User: This 82-residue minibinder is the starting design against a PqqD family protein.

Target: MVSDPATIYPIRSEHVTWKALDGESVLLHLETGVYFSLNETGTAAWELFDGATPLAAVGEAICARFNVSAEQVRQDLFELTQTLQEEGLVEIHEDPATPPGTDRS

Starting design: RRYRLLEVAIDKNGNKREFPILPLFSKEPERYFTRKEVRRFIPALREILKGLKEYEKKTGKKIYFIILDENGNIVRTLYPNQ

How does it sit on the target?

Expert: The predictions give it no reliable placement, so there are no contacts to describe yet. All structures and binding effects here are computed, not measured. Each round is compared with the reference, the best design so far, which begins as this one.

User: Give a verdict on A44L/I63V/F65I: tighter, looser, or the same binding?

Expert: Looser, by prediction, so the start remains the reference. The swaps enlarge binder position 44 in the first helix and trim positions 63 and 65 in the third strand, removing an aromatic ring. Neither design has a dependable pose, so contacts cannot explain the drop.

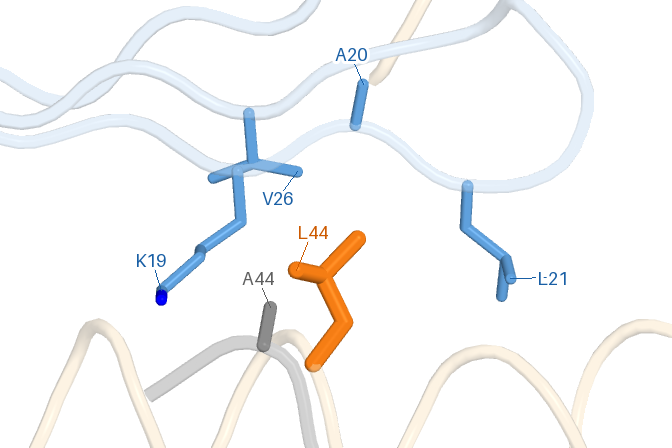
A44L near target K19, A20, L21 and V26, with the old side chain gray, the new one orange and target residues blue. These views use one predicted model apiece and draw its polar contacts as dashes; the description keeps to bonds found in a majority of the models.

User: Would L5I/L52I outcompete the reference for the target?

Expert: Yes, it is predicted to, and it becomes the reference. The binder now takes a defined pose, with I52 in its first helix against target L30, while I5 in its first strand makes no lasting contact. Both swaps keep a hydrophobic side chain but move its branch nearer the backbone. That may improve the interface or the binder's own packing; their contributions cannot be separated.

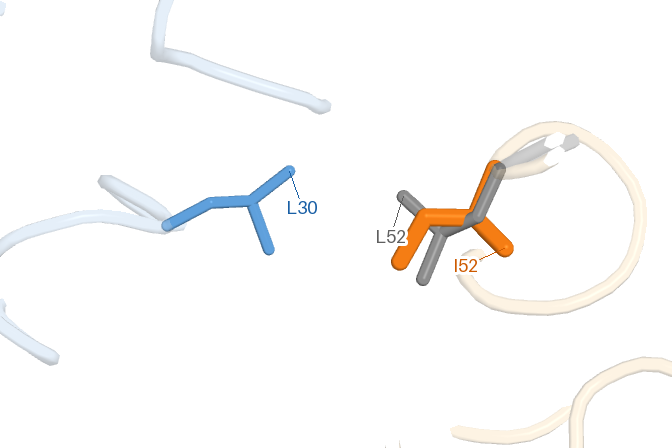
L52I beside target L30.

User: Suppose P23G/L24F is introduced. What happens to binding?

Expert: It is expected to weaken sharply. In the reference, binder loop residue P23 rests on target Y35, while L24 touches target V34, F36 and E87 and makes a backbone hydrogen bond with Y35. The variant has no reliable pose. Glycine may loosen a loop that proline holds in shape, or phenylalanine may be too bulky here.

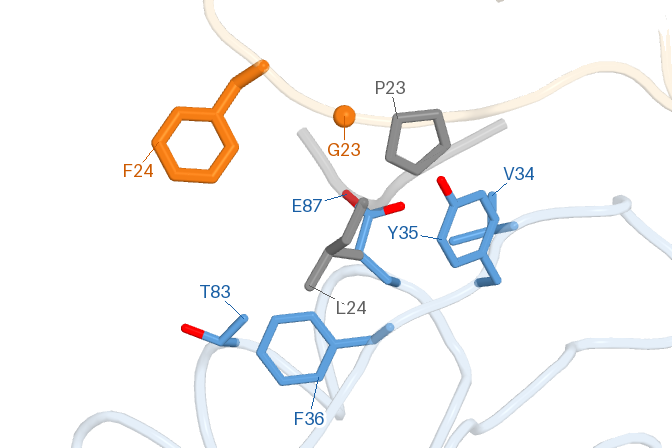
P23G/L24F laid onto the earlier design's pose, near target V34, Y35, F36, T83 and E87.

User: Is K57S tighter, looser, or the same?

Expert: About the same in the predictions, so it is not carried forward. Binder position 57 lies in the first helix, and neither lysine nor serine keeps contact with the target, which probably explains why losing the charge matters little.

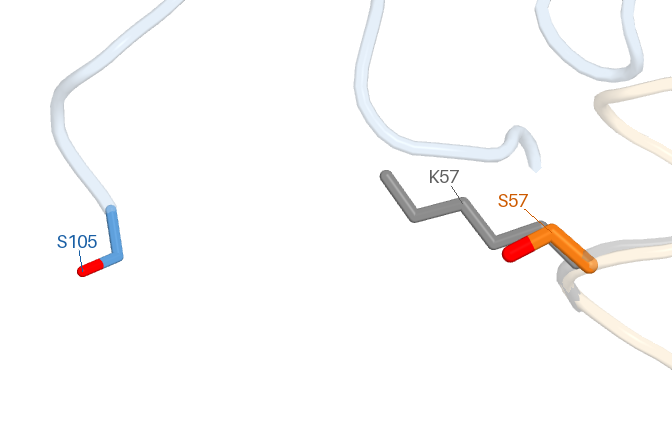
K57S with target S105.

User: Would E7F beat the reference?

Expert: No, it is predicted to lose by a wide margin. E7, in the binder's first strand, lies against target L30, and with phenylalanine the binder no longer docks convincingly. A leucine neighbour might seem to invite a hydrophobic partner, but the rigid ring probably needs more room than this spot offers.

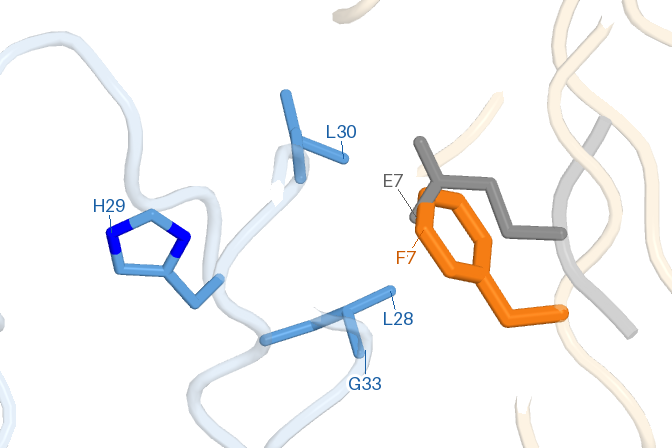
E7F near target L28, H29, L30 and G33.

User: What happens if E7V/P20E/L22E goes in?

Expert: Predicted binding falls steeply. In the reference, binder E7 meets target L30, loop residue P20 grazes target T32 and G33, and the backbone of binder L22 hydrogen-bonds to that of target G33 and Y35. No trustworthy pose survives the swaps. Removing a proline and adding negative charge may disturb that backbone pairing, though the valine could also be responsible.

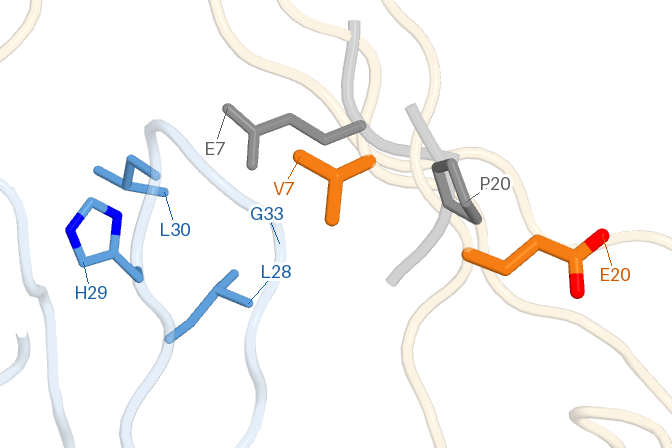
E7V and P20E near target L28, H29, L30 and G33.

User: What is the verdict on E7S/A44V?

Expert: Tighter, as modelled, and both swaps enter the reference. Where binder E7 leans on target L30, S7 hydrogen-bonds to the backbone of target G33 and sits against Y35. In the binder's helix, V44 packs against target L21 and V26, which alanine only brushes.

The pose shifts too. Binder I5 gains a backbone hydrogen bond to target Y35, binder F19 leaves target E31 and T32 for V34, and binder I21 reaches target F36, while binder L22 loses its bond to target G33. A small polar residue plausibly lets the strand approach while valine fills a hydrophobic gap, but neither swap is tested alone.

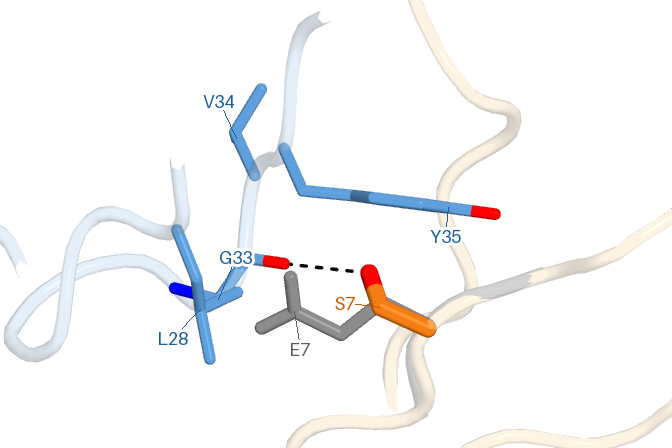
E7S near target L28, G33, V34 and Y35, with the old binder laid onto the new pose.

User: Would F19L/E47R win out over this reference?

Expert: No, it is expected to lose. F19, in the binder's second strand, covers target G33 and V34, whereas leucine reaches only V34. Binder helix position 47 still touches target K19, but now brings positive charge next to positive charge. Binder R40 also loses target L21 and its salt bridge with target E24, and binder I52 leaves target L28. Reduced packing and repulsion could both contribute.

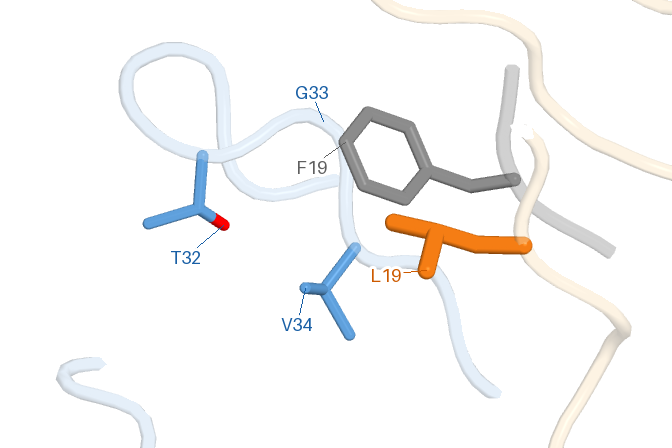
F19L near target T32, G33 and V34.

User: Suppose the binder carries K36R. How does binding respond?

Expert: Little change is predicted, and the reference stands. Both side chains at this position in the binder's helix are positive, and neither steadily engages the target. Binder R40 loses its contacts with target L21 and E24 here too, which suggests they are dispensable.

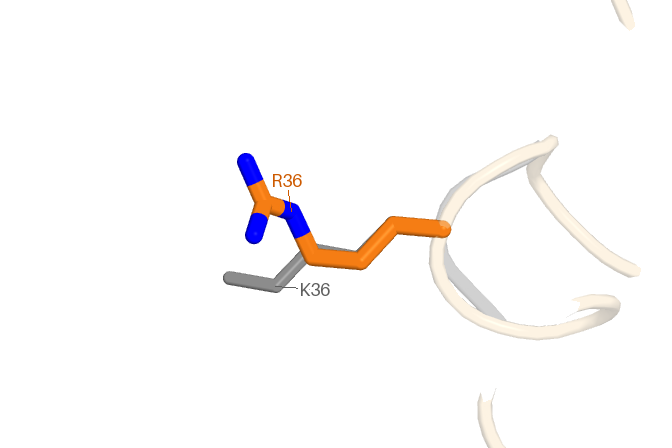
K36R, with no target residue close enough to be drawn.

User: Tighter, looser, or the same for F19W/I21W?

Expert: Much looser, the predictions say. Binder position 19 moves from target G33 and V34 to V34 and F36. Binder loop position 21 keeps target S37 but trades Y35 and F36 for V26 and L38. Although binder F41 gains target L21, binder L22 loses its backbone bond to target Y35, and binder R40 lets go of target L21 and E24. The large rings may pry the paired backbones apart.

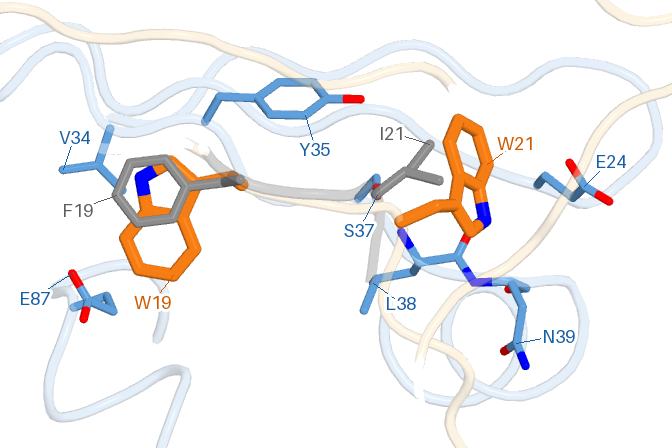
F19W/I21W near target V34, Y35, S37 and L38, with the old binder laid onto the new pose.

User: Would L22R outcompete the reference?

Expert: Yes, according to the predictions, and it takes over as the reference. Like leucine, arginine in this binder loop packs against target F36 and pairs its backbone with target Y35 and S37. It also forms a salt bridge with target E87. Its long hydrocarbon stem apparently does leucine's job while the charged tip finds a partner. Elsewhere, binder L24 gains target L80 and binder F65 gains target L28, while binder R40 gives up target L21 and E24.

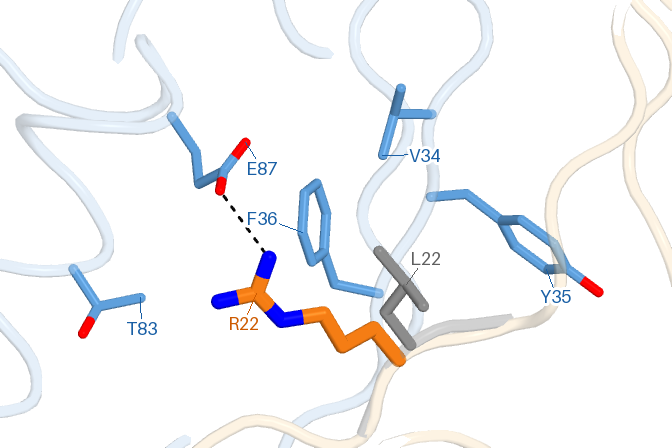
L22R near target V34, Y35, F36, T83 and E87.

User: What would I21L/I48F do to binding?

Expert: Probably very little, as modelled, so neither swap is kept. Binder L21 holds target Y35, F36 and S37 but drops V26. In the binder's helix, F48 adds target T17 and W18 to the K19, V26 and L28 that isoleucine touches, and binder I63 gains target G33. However, binder L24, R31 and E47 lose target L84, E24 and K19, respectively. The gains and losses may cancel.

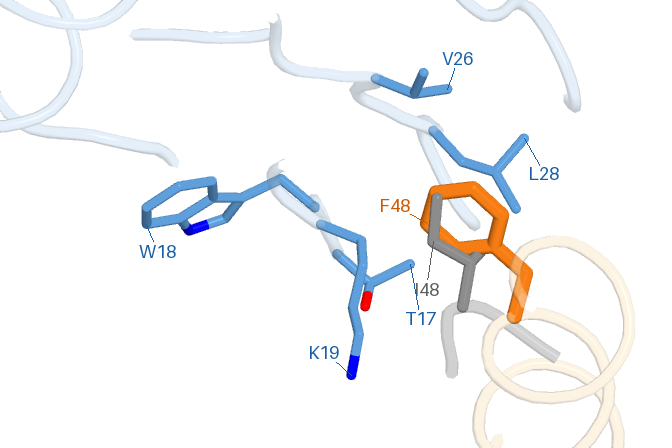
I48F near target T17, W18, K19, V26 and L28.

User: And your verdict on S7L/F65M?

Expert: Far looser, by prediction. Binder L7 touches target L30 in place of serine's hydrogen bond to target G33 and contact with Y35. In the binder's third strand, M65 keeps target L28 but lacks the ring's contact with Y35. Binder I5, F19 and L24 also lose target Y35, V34 and L80, respectively. The hold around target Y35 seems to unravel, and either swap could be the cause.

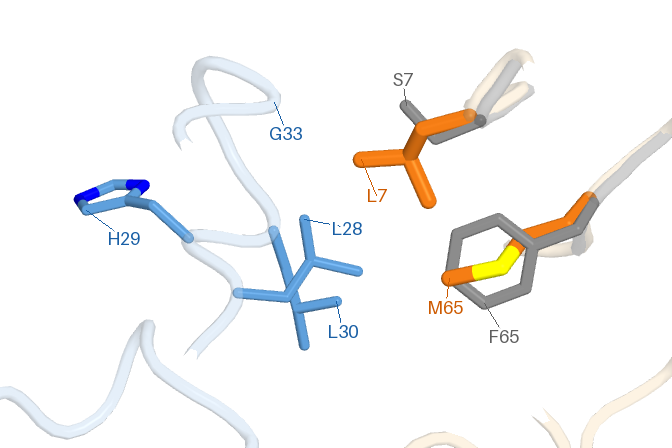
S7L/F65M near target L28, H29, L30 and G33, with the old binder laid onto the new pose.

User: Could I5Y/R22W displace the reference from the target?

Expert: No, its computed binding is far weaker. The reference has a backbone hydrogen bond from binder I5 to target Y35, while binder R22 pairs with target Y35 and S37, lies on F36 and bridges to E87. The variant cannot be placed with confidence. Tryptophan cannot make that salt bridge, and either aromatic residue might distort the nearby backbone.

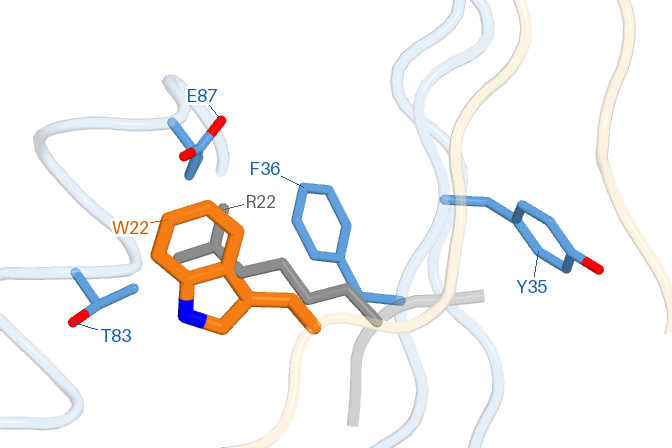
R22W laid onto the earlier design's pose, near target Y35, F36, T83 and E87.

User: Suppose I21F is introduced alone. What follows?

Expert: Binding is predicted to weaken. Binder F21 touches the same target residues as isoleucine, namely V26, Y35, F36 and S37, so its own contacts do not explain the result. Farther away, binder L24 loses target L80 and L84, and binder F65 loses target L28. The ring may subtly alter how the binder seats.

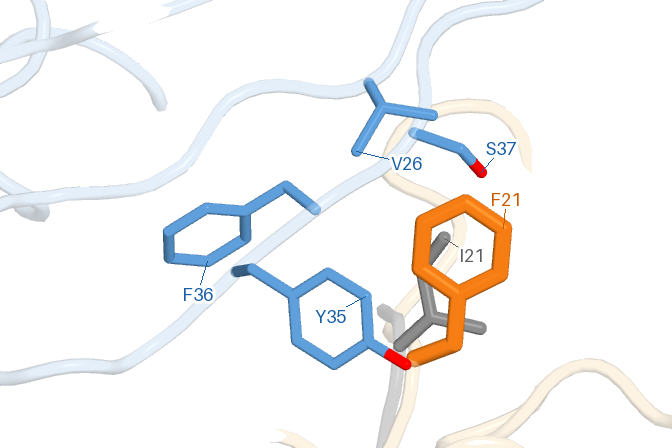
I21F near target V26, Y35, F36 and S37.

User: Does F19N/I48L come out tighter, looser, or the same?

Expert: Looser in the model. Binder N19 still touches target G33 and V34 and adds a hydrogen bond to the G33 backbone. Binder L48 keeps target K19 and V26 and gains T17 and W18, but leaves L28. Binder F65 and I52 also lose target L28, with I52 moving to L30, and binder Y55 stops packing against target E31. The new hydrogen bond may not repay the lost hydrophobic surface, though the blame cannot be assigned to one swap.

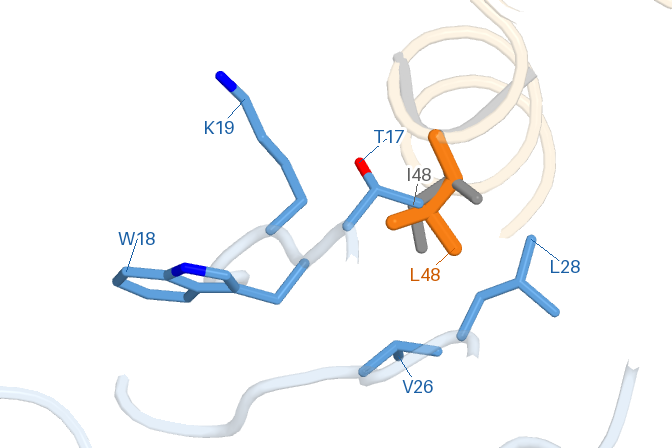
I48L near target T17, W18, K19, V26 and L28.

User: Would I21L/I48L/I52A outcompete the reference?

Expert: Yes, it is expected to, making it the new reference. Binder L21 retains target Y35, F36 and S37 but not V26. Binder L48 trades target K19 for T17 and W18 while keeping V26 and L28. Binder position 52 gives up target L28 and, as alanine, only skims L30. Binder K61 gains target E31, whereas binder L24 loses target L80 and L84 and binder F65 loses target L28.

Those same losses accompany I21F, so they alone are unlikely to decide an outcome. Shrinking position 52 may let L48, a helical turn away, settle better, but no variant isolates that effect.

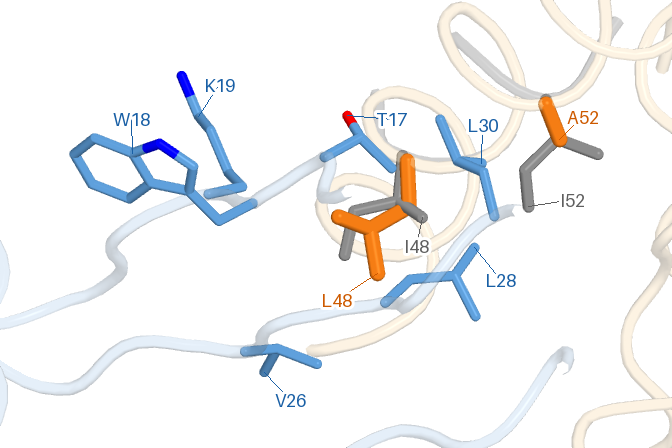
I48L and I52A near target T17, W18, K19, V26, L28 and L30.

User: Which design is best overall?

Expert: This latest reference, which is predicted to bind far better than the start. It carries L5I/E7S/I21L/L22R/A44V/I48L/L52A.

Final design: RRYRILSVAIDKNGNKREFPLRPLFSKEPERYFTRKEVRRFIPVLRELLKGAKEYEKKTGKKIYFIILDENGNIVRTLYPNQ

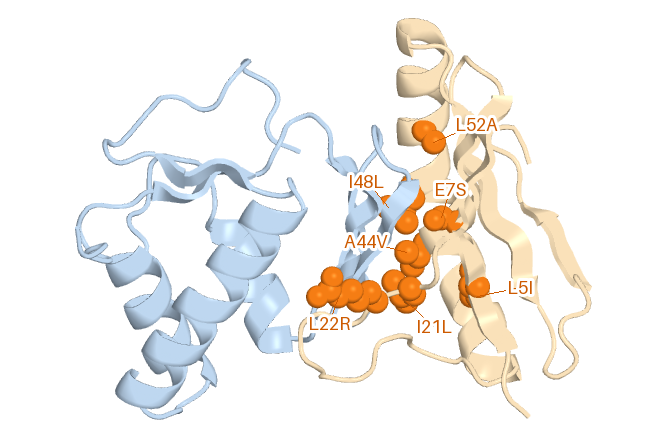
The whole final complex, with the target pale blue, the binder pale orange and side chains that differ from the start as orange spheres.

User: What does this target want from a binder?

Expert: The predictions favor close pairing along the target strand from G33 to L38, with backbone hydrogen bonds from binder I5, R22 and L24. Around it, they favor a binder with small polar serine at 7, phenylalanine at 19 and 65, leucine or isoleucine at 21, and arginine at 22 to reach target E87.

They also favor covering target L21, V26, L28 and L30 with hydrophobic side chains, here binder F41, V44, L48 and I63, with alanine at 52 alongside L48. Polar contacts complete the modelled interface: binder R31, R40 and K61 form salt bridges with target E24, D22 and E31, respectively, and binder Y55 hydrogen-bonds to target H15 and E31.

The predictions disfavor aromatic bulk at binder positions 7 and 21. Less certainly, because those swaps come in groups, they disfavor glutamate or tryptophan at binder position 22, disturbing binder P23 and L24, and placing positive charge beside target K19.